Interviewer: The target is the Rap1a immunity protein domain-containing protein from a Sphingopyxis species, and the binder is a nanobody, with residues numbered sequentially along each chain.
Target sequence: MLAAALLVLPSSAHAEATGREFLQNIDKGGESAEVYKLALFAYSTGIGWAHSAMTNDGAAPAYCVPDTLSITADQVLSMVREAVKAQPELKELPAGLVVWAAYLYTFPCRP
Starting binder sequence: EVQLVESGGGLVQAGGSLRLSCVASGITRRRLLLAWYRQPPGNERDWVATIALSSTYYADSVKGRFTVSRDNAKNTLYLQMNSLEPEDTATYYCWDVQNRIWGQGTLVTVSS

This is the structural model for those sequences.
């Protein structure tokens, strides 16, 4: 008889934790924080590649990161914190969507 | 300059429906992340709903009763509010994350 130690509620089987969960785990510090910061950066990298592919195919950019800026994991975290500070309910969205919203908030394109 | 103007608010009895509109004017970019917030009398602004690309997200208090949508050709964000309750009484604001602007708000009053 194997008791499954992991119980997951069926109605909320999200493949992706919320921004709130990410920020809470980062605020705890230690090894957990580094894992969650790296995960935010992975979202950022994936979003960036998809965005560049679309704009290279002619789509208008959704956001405009300056050419001279290299975005680090700590900078992604800072962007997320600032976006959530401006609009606190963003943290209730899936973490990947929160990272995308942070790009929109941080890097508006010039008219 | 981009400006947002909400309309469609008014007085409605509990159980009724209203549709709010938020029209963007001026020079606008493609608007990918738009939200509705509300401010009940004497309280802070609370999130209601968000539309991000083709996905919609709702506060627990409005799920199943409210629907957010948009018409990009008209630069208009909508909020369909059904089964209204007195607790829904508030000034409703639209928020455009990309342009960092709020509308002026439209008052919704739900009477018993």
């Amino acid at each position: 008889m194997l008791a499954a130690a992991l119980l997951v509620l069926p109605s909320s089987a999200h493949a992706e934790a919320t921004g709130r969960e990410f920020l809470q785990n980062i605020d705890k510090g230690g090894e957990s924080a580094e894992v969650y910061k790296l995960a935010l950066f992975a979202y950022s990298t994936g979003i960036g590649w998809a965005h560049s592919a679309m704009t290279n195919d002619g789509a208008a950019p959704a956001y405009c990161v300056p050419d001279t800026l290299s975005i680090t994991a700590d900078q992604v975290l800072s962007m997320v914190r600032e976006a959530v500070k401006a609009q606190p309910e963003l943290k209730e969205l899936p973490a990947g969507l929160v990272v995308w919203a942070a790009y929109l908030y941080t890097f508006p394109c010039r008219p | 300059e981009v400006q947002l103007v909400e309309s469609g608010g008014g007085l409605v009895q509990a159980g009724g429906s209203l549709r709010l509109s938020c029209v963007a004017s001026g020079i606008t970019r493609r608007r990918l992340l738009l939200a509705w917030y509300r401010q009940p009398p004497g309280n802070e602004r609370d999130w209601v709903a968000t539309i991000a690309l083709s996905s919609t997200y709702y506060a627990d208090s409005v799920k199943g009763r409210f629907t957010v949508s948009r018409d990009n050709a008209k630069n208009t964000l909508y909020l369909q509010m059904n089964s209204l309750e007195p607790e829904d009484t508030a000034t409703y604001y639209c928020w455009d994350v990309q342009n960092r602007i709020w509308g002026q708000g439209t008052l919704v009053t739900v009477s018993s």
Everything said here about structure and binding is inferred by computation; none of it has been observed in an experiment. The first change is W95Q, in CDR3. What does it do?

Designer: It is predicted to be tolerated, with binding about level with the starting design, which stays the running best. The change swaps a large aromatic side chain for a smaller polar one. The model can't place either version on the target with confidence, so there are no contacts to explain the result.

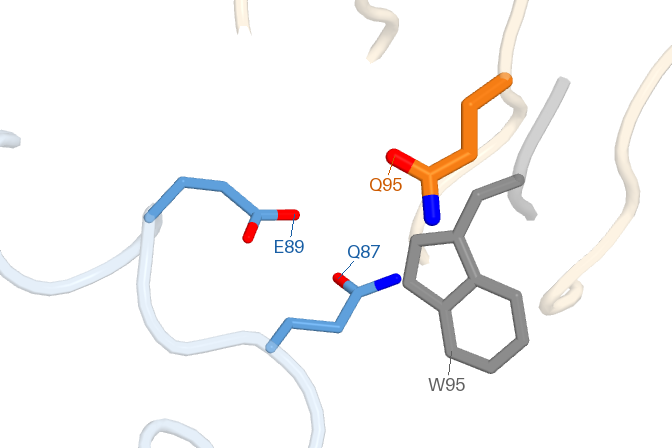
W95Q in close-up, with the old side chain in gray, the new one in orange, and the target's Gln87 and Glu89 in blue. Each close-up shows one of several predicted models, with close polar atoms joined by dashes; the description keeps to bonds found in a majority of the models.

Interviewer: Next is R29G, in CDR1. Does losing that side chain matter?

Designer: Hardly at all in the prediction: binding is unchanged, and the arginine stays in the running best. Glycine removes both a positive charge and a long side chain. Again neither version has a dependable placement, so what Arg29 does at the interface remains open.

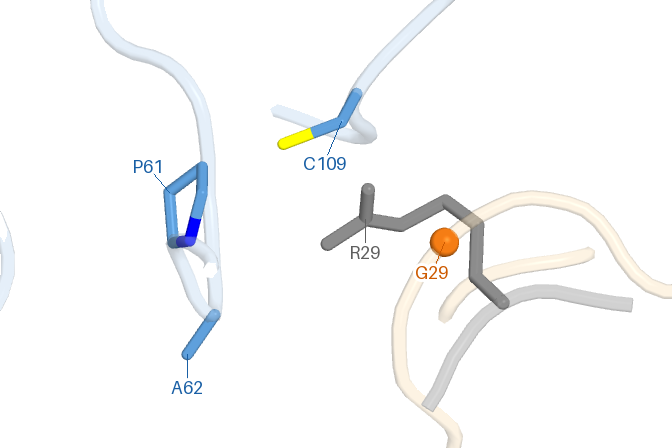
R29G in close-up, with the target's Pro61, Ala62 and Cys109.

Interviewer: Then V97P, back in CDR3?

Designer: This design comes out level with the running best, which keeps its valine. Proline is of similar size and also nonpolar, but it stiffens the backbone. Without a trustworthy pose before or after, the contacts can't say whether that stiffness counts.

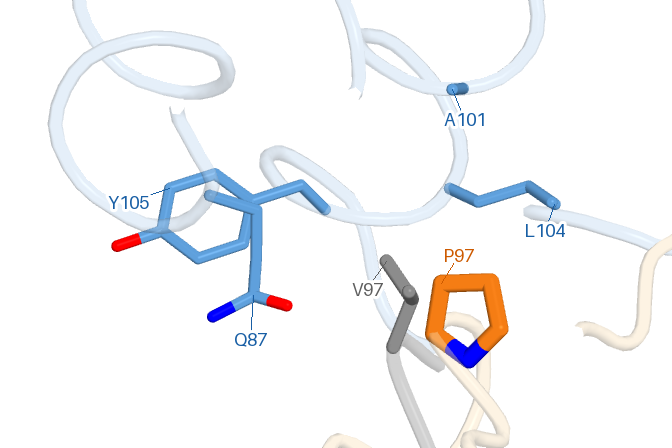
V97P in close-up, with the target's Gln87, Ala101, Leu104 and Tyr105.

Interviewer: What about Y57V, in CDR2?

Designer: Predicted binding holds steady, and Tyr57 is retained. Valine gives up the aromatic ring and the hydroxyl but remains nonpolar. No contact is resolved on either side of the change, so the result goes unexplained.

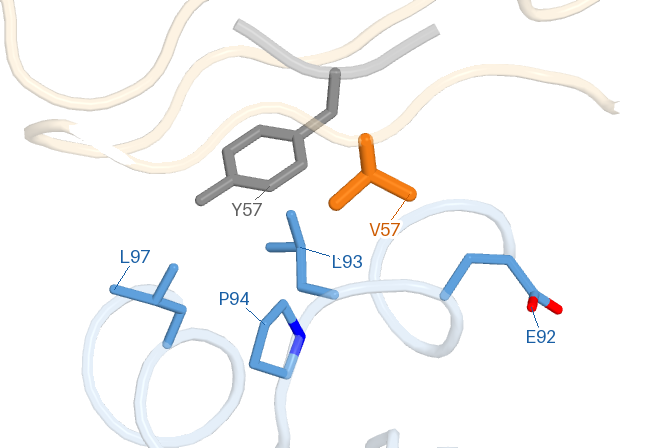
Y57V in close-up, with the target's Glu92, Leu93, Pro94 and Leu97.

Interviewer: The following design carries L33R, in CDR1. How does it fare?

Designer: It is a poorer predicted binder, so Leu33 stays. The change puts a long, charged side chain where a greasy one was. That could be costly if the position faces a nonpolar surface, but this is only an inference, since the model is unsure of the pose in both designs.

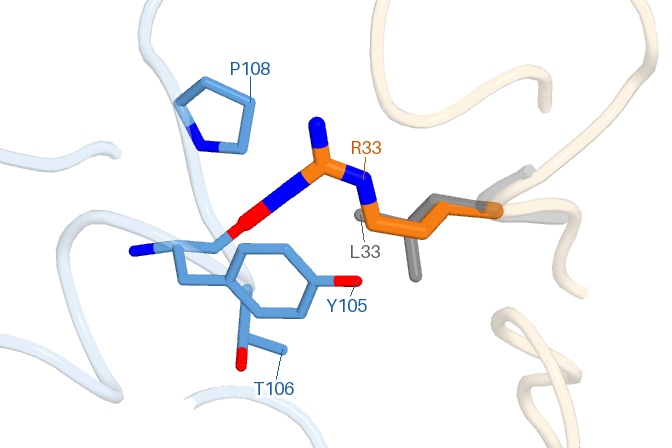
L33R in close-up, the old binder laid onto the new pose, with the target's Tyr105, Thr106 and Pro108.

Interviewer: And R100K, in CDR3?

Designer: That swap is predicted to make little difference, and the running best keeps its arginine. Both side chains are long and positively charged, which may be why they rank alike. No confident contacts are available to test the idea.

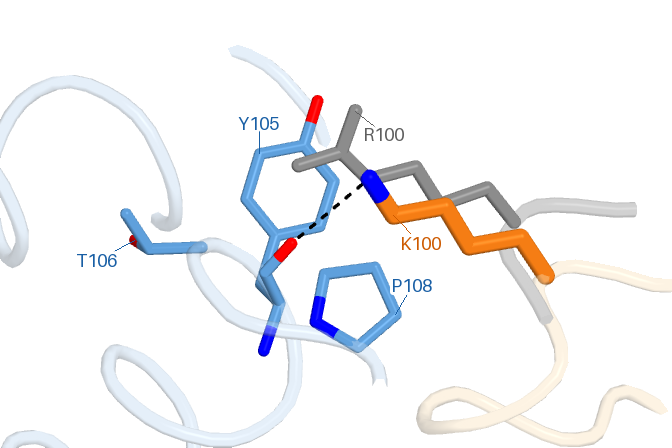
R100K in close-up, with the target's Tyr105, Thr106 and Pro108.

Interviewer: Position 33 comes up again, now as L33Y. Does an aromatic ring work there?

Designer: L33Y is predicted to impair binding, and the leucine remains. Tyrosine is bulkier than leucine and carries a polar hydroxyl, and either feature might be unwelcome. The poses are too uncertain to choose between them.

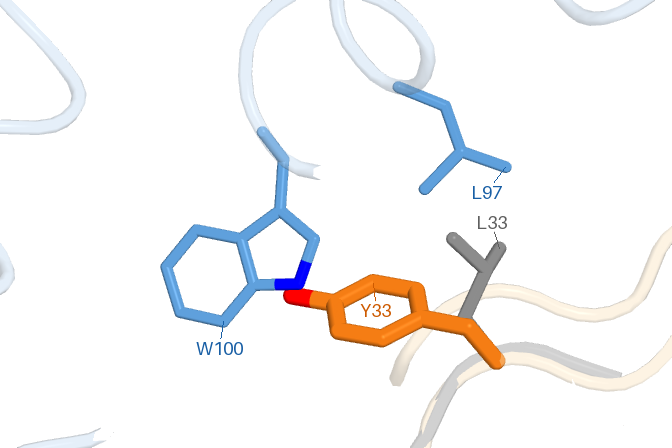
L33Y in close-up, the old binder laid onto the new pose, with the target's Leu97 and Trp100.

Interviewer: What happens with A35L, also in CDR1?

Designer: No real change in predicted binding, so Ala35 is kept. Leucine is larger and greasier, yet it brings no predicted benefit. With no settled pose for either design, it isn't clear whether this residue comes near the target at all.

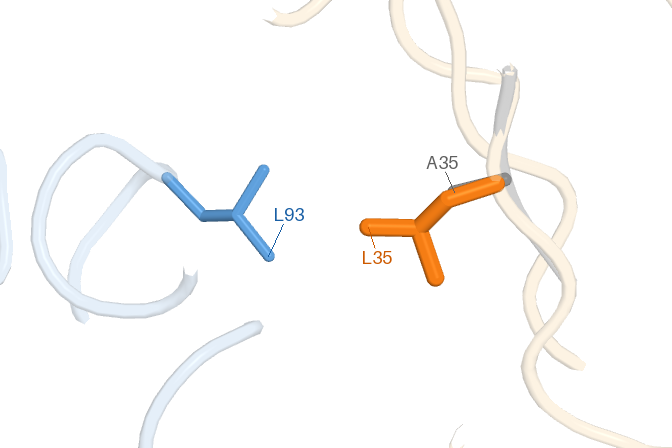
A35L in close-up, the old binder laid onto the new pose, with the target's Leu93.

Interviewer: Position 97 returns with a charge, as V97E. What is the result?

Designer: It ranks about even with the running best, and Val97 stays. An acidic side chain replaces a small nonpolar one without a visible gain or penalty. The pose is still unreliable, so that indifference can't be traced to any contact.

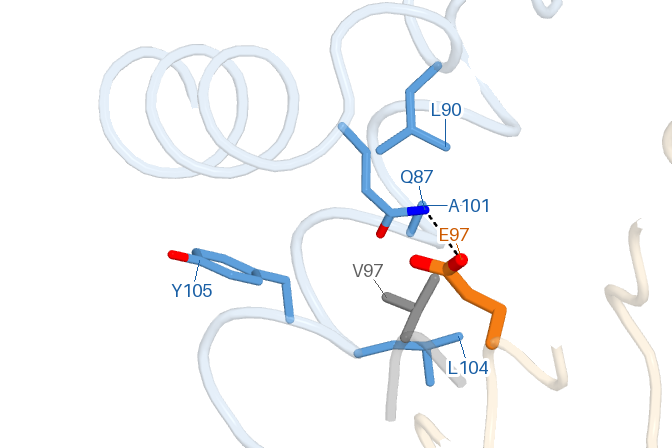
V97E in close-up, with the target's Gln87, Leu90, Ala101, Leu104 and Tyr105.

Interviewer: And V97F, at the same position?

Designer: V97F is predicted to improve binding and becomes the running best. The starting design had no reliable placement, but here Phe97 is modelled against the target's Leu90, Ala101, Leu104 and Tyr105. A large aromatic side chain probably covers this mostly nonpolar patch in a way that valine, proline and glutamate do not.

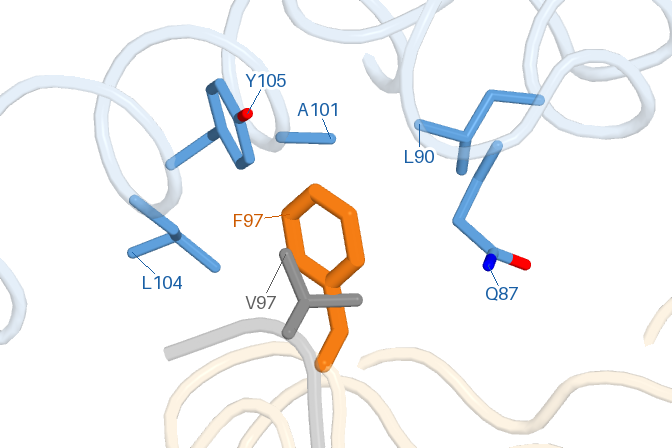
V97F in close-up, with the target's Gln87, Leu90, Ala101, Leu104 and Tyr105.

Interviewer: With Phe97 in place, the next change is A52P, in CDR2. Is it an advantage?

Designer: No, predicted binding is weaker, and Ala52 stays. In the running best, Ala52 rests against the target's Leu97; with proline, the confident pose is gone. Proline's rigidity may disturb the loop, though the contacts show only the loss and not its cause.

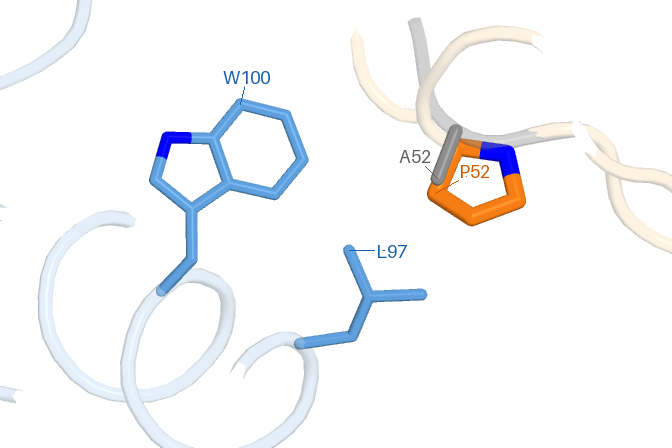
A52P in close-up, with the target's Leu97 and Trp100.

Interviewer: Now L33G. What does removing the side chain do?

Designer: It is predicted to be severely damaging, and the running best is unchanged. Leu33 now has a visible role, lying against the target's Ala101 and Leu104. Glycine has no side chain to fill that space, and the model no longer finds a reliable pose. Losing the nonpolar contact is the likely reason.

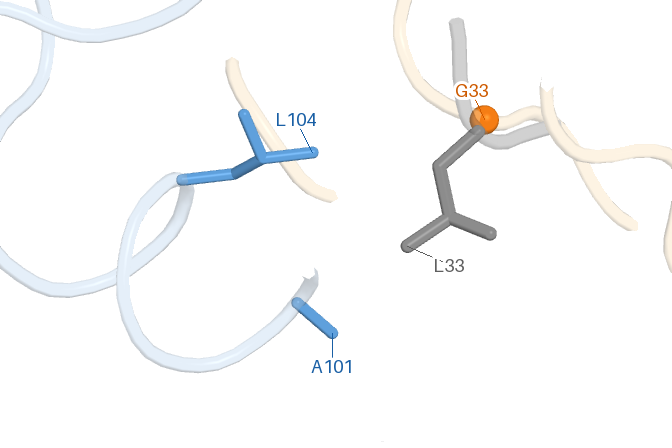
L33G in close-up, laid onto the earlier design's pose, with the target's Ala101 and Leu104.

Interviewer: Does L33N, which keeps some bulk, do any better?

Designer: It also falls far behind in the prediction, so leucine holds its place. Asparagine has a side chain, but a polar one, and the contacts with the target's Ala101 and Leu104 disappear along with the confident pose. Polarity probably suits these nonpolar neighbors badly.

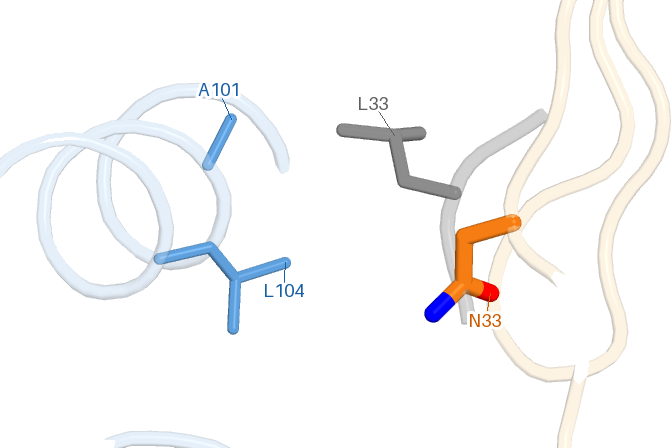
L33N in close-up, laid onto the earlier design's pose, with the target's Ala101 and Leu104.

Interviewer: Next is R30K, in CDR1. Does it shift anything?

Designer: Predicted binding stays about the same, and Arg30 is kept. The arginine only grazes the target's Ala60, and the lysine makes no lasting contact, so there is little to lose. Elsewhere, the binder's Trp95 gains a hydrogen bond to the target's Gln87, while its Trp47 loses its contact with Leu93.

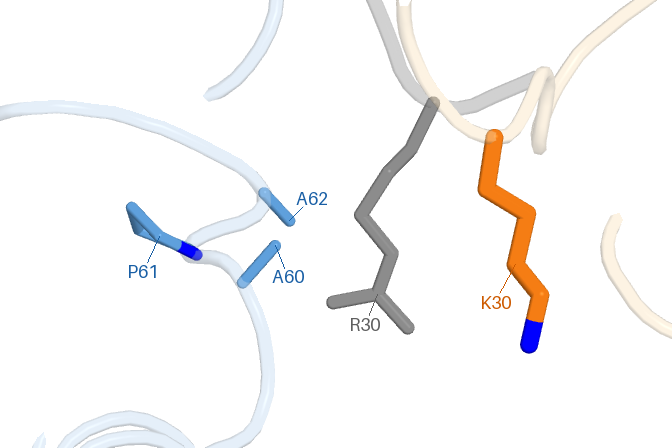
R30K in close-up, with the target's Ala60, Pro61 and Ala62.

Interviewer: What does L32Y do, in the same loop?

Designer: It comes out ahead in the prediction and becomes the running best, joining V97F. Leu32 touches the target's Trp100; Tyr32 reaches Trp100, Ala62 and Leu104. A larger aromatic side chain plausibly covers more of this surface. The binder's Leu53 also gains contact with Trp100, and Trp95 a hydrogen bond to Gln87. Against that, contacts with Leu104 are lost by Leu33 and Phe97, and Trp47 lets go of Leu93.

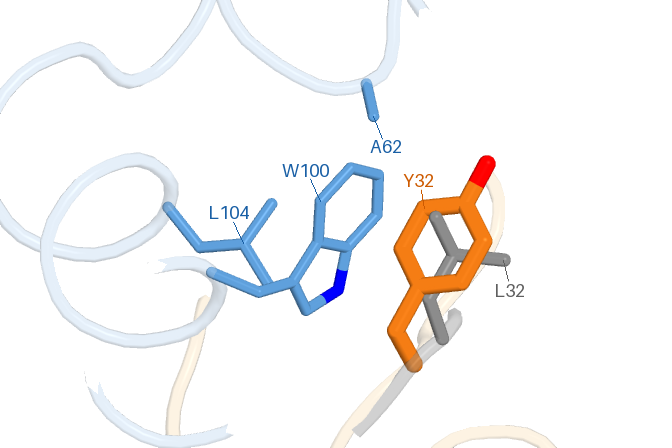
L32Y in close-up, with the target's Ala62, Trp100 and Leu104.

Interviewer: And T50A, in CDR2?

Designer: T50A is predicted to be strongly advantageous, and it is the new running best. Thr50 has no steady contact with the target, and Ala50 only brushes Leu97, so the direct contact explains little. The whole pose shifts, however. The binder's Arg29 now hydrogen-bonds to the backbone of Cys109, Tyr32 makes a backbone hydrogen bond to Trp100, and Leu33 reaches Leu97. In exchange, Tyr37 loses hydrogen bonds to Gln87 and Glu89, and Trp47 its contact with Glu89. A smaller, less polar residue may permit the better fit, but that is an inference.

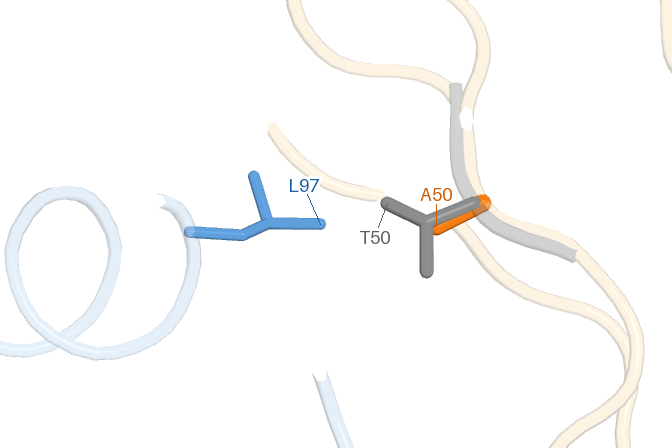
T50A in close-up, the old binder laid onto the new pose, with the target's Leu97.

Interviewer: Where does that leave the best design?

Designer: It carries V97F + L32Y + T50A, has a confident modelled interface, and is a far better predicted binder than the starting design.
Final binder sequence: EVQLVESGGGLVQAGGSLRLSCVASGITRRRYLLAWYRQPPGNERDWVAAIALSSTYYADSVKGRFTVSRDNAKNTLYLQMNSLEPEDTATYYCWDFQNRIWGQGTLVTVSS

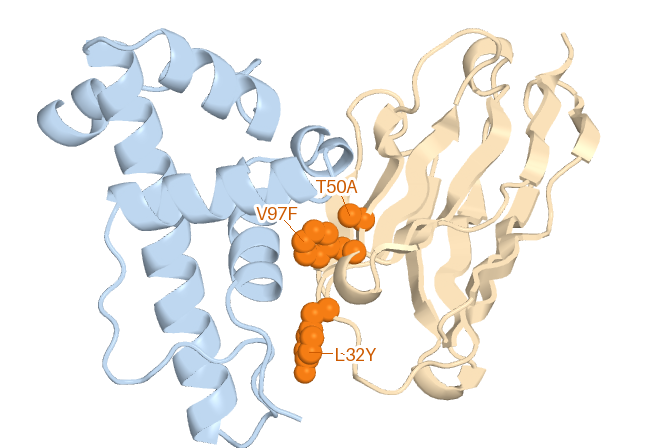
The whole final complex, with the target in pale blue, the binder in pale orange, and the side chains that differ from the start as orange spheres.

Interviewer: So what does this target want from a binder?

Designer: The predictions favor nonpolar and aromatic side chains against the target's helical surface around Leu90, Leu93, Leu97, Trp100, Ala101, Leu104 and Tyr105. Position 97 favors a large aromatic: phenylalanine ranks ahead, while proline and glutamate do no better than valine. Position 33 favors leucine, and arginine, tyrosine, glycine and asparagine all fall behind it. At position 32, tyrosine beats leucine. Position 50 favors a small alanine over threonine, seemingly through the overall fit, and position 52 should avoid proline.

Around that core, the final model shows polar contacts at the edges. The binder's Lys63 forms a salt bridge with Glu16, Trp95 hydrogen-bonds to Gln87, Tyr37 to the backbone of Glu89, and Arg29 to the backbone of Cys109. These deserve less certainty. W95Q and R29G made little difference when tried, but that was in the starting design, before any confident pose existed, so their value in the final design is untested. Lysine looks acceptable in place of arginine at positions 30 and 100, though each was tried only in an earlier design.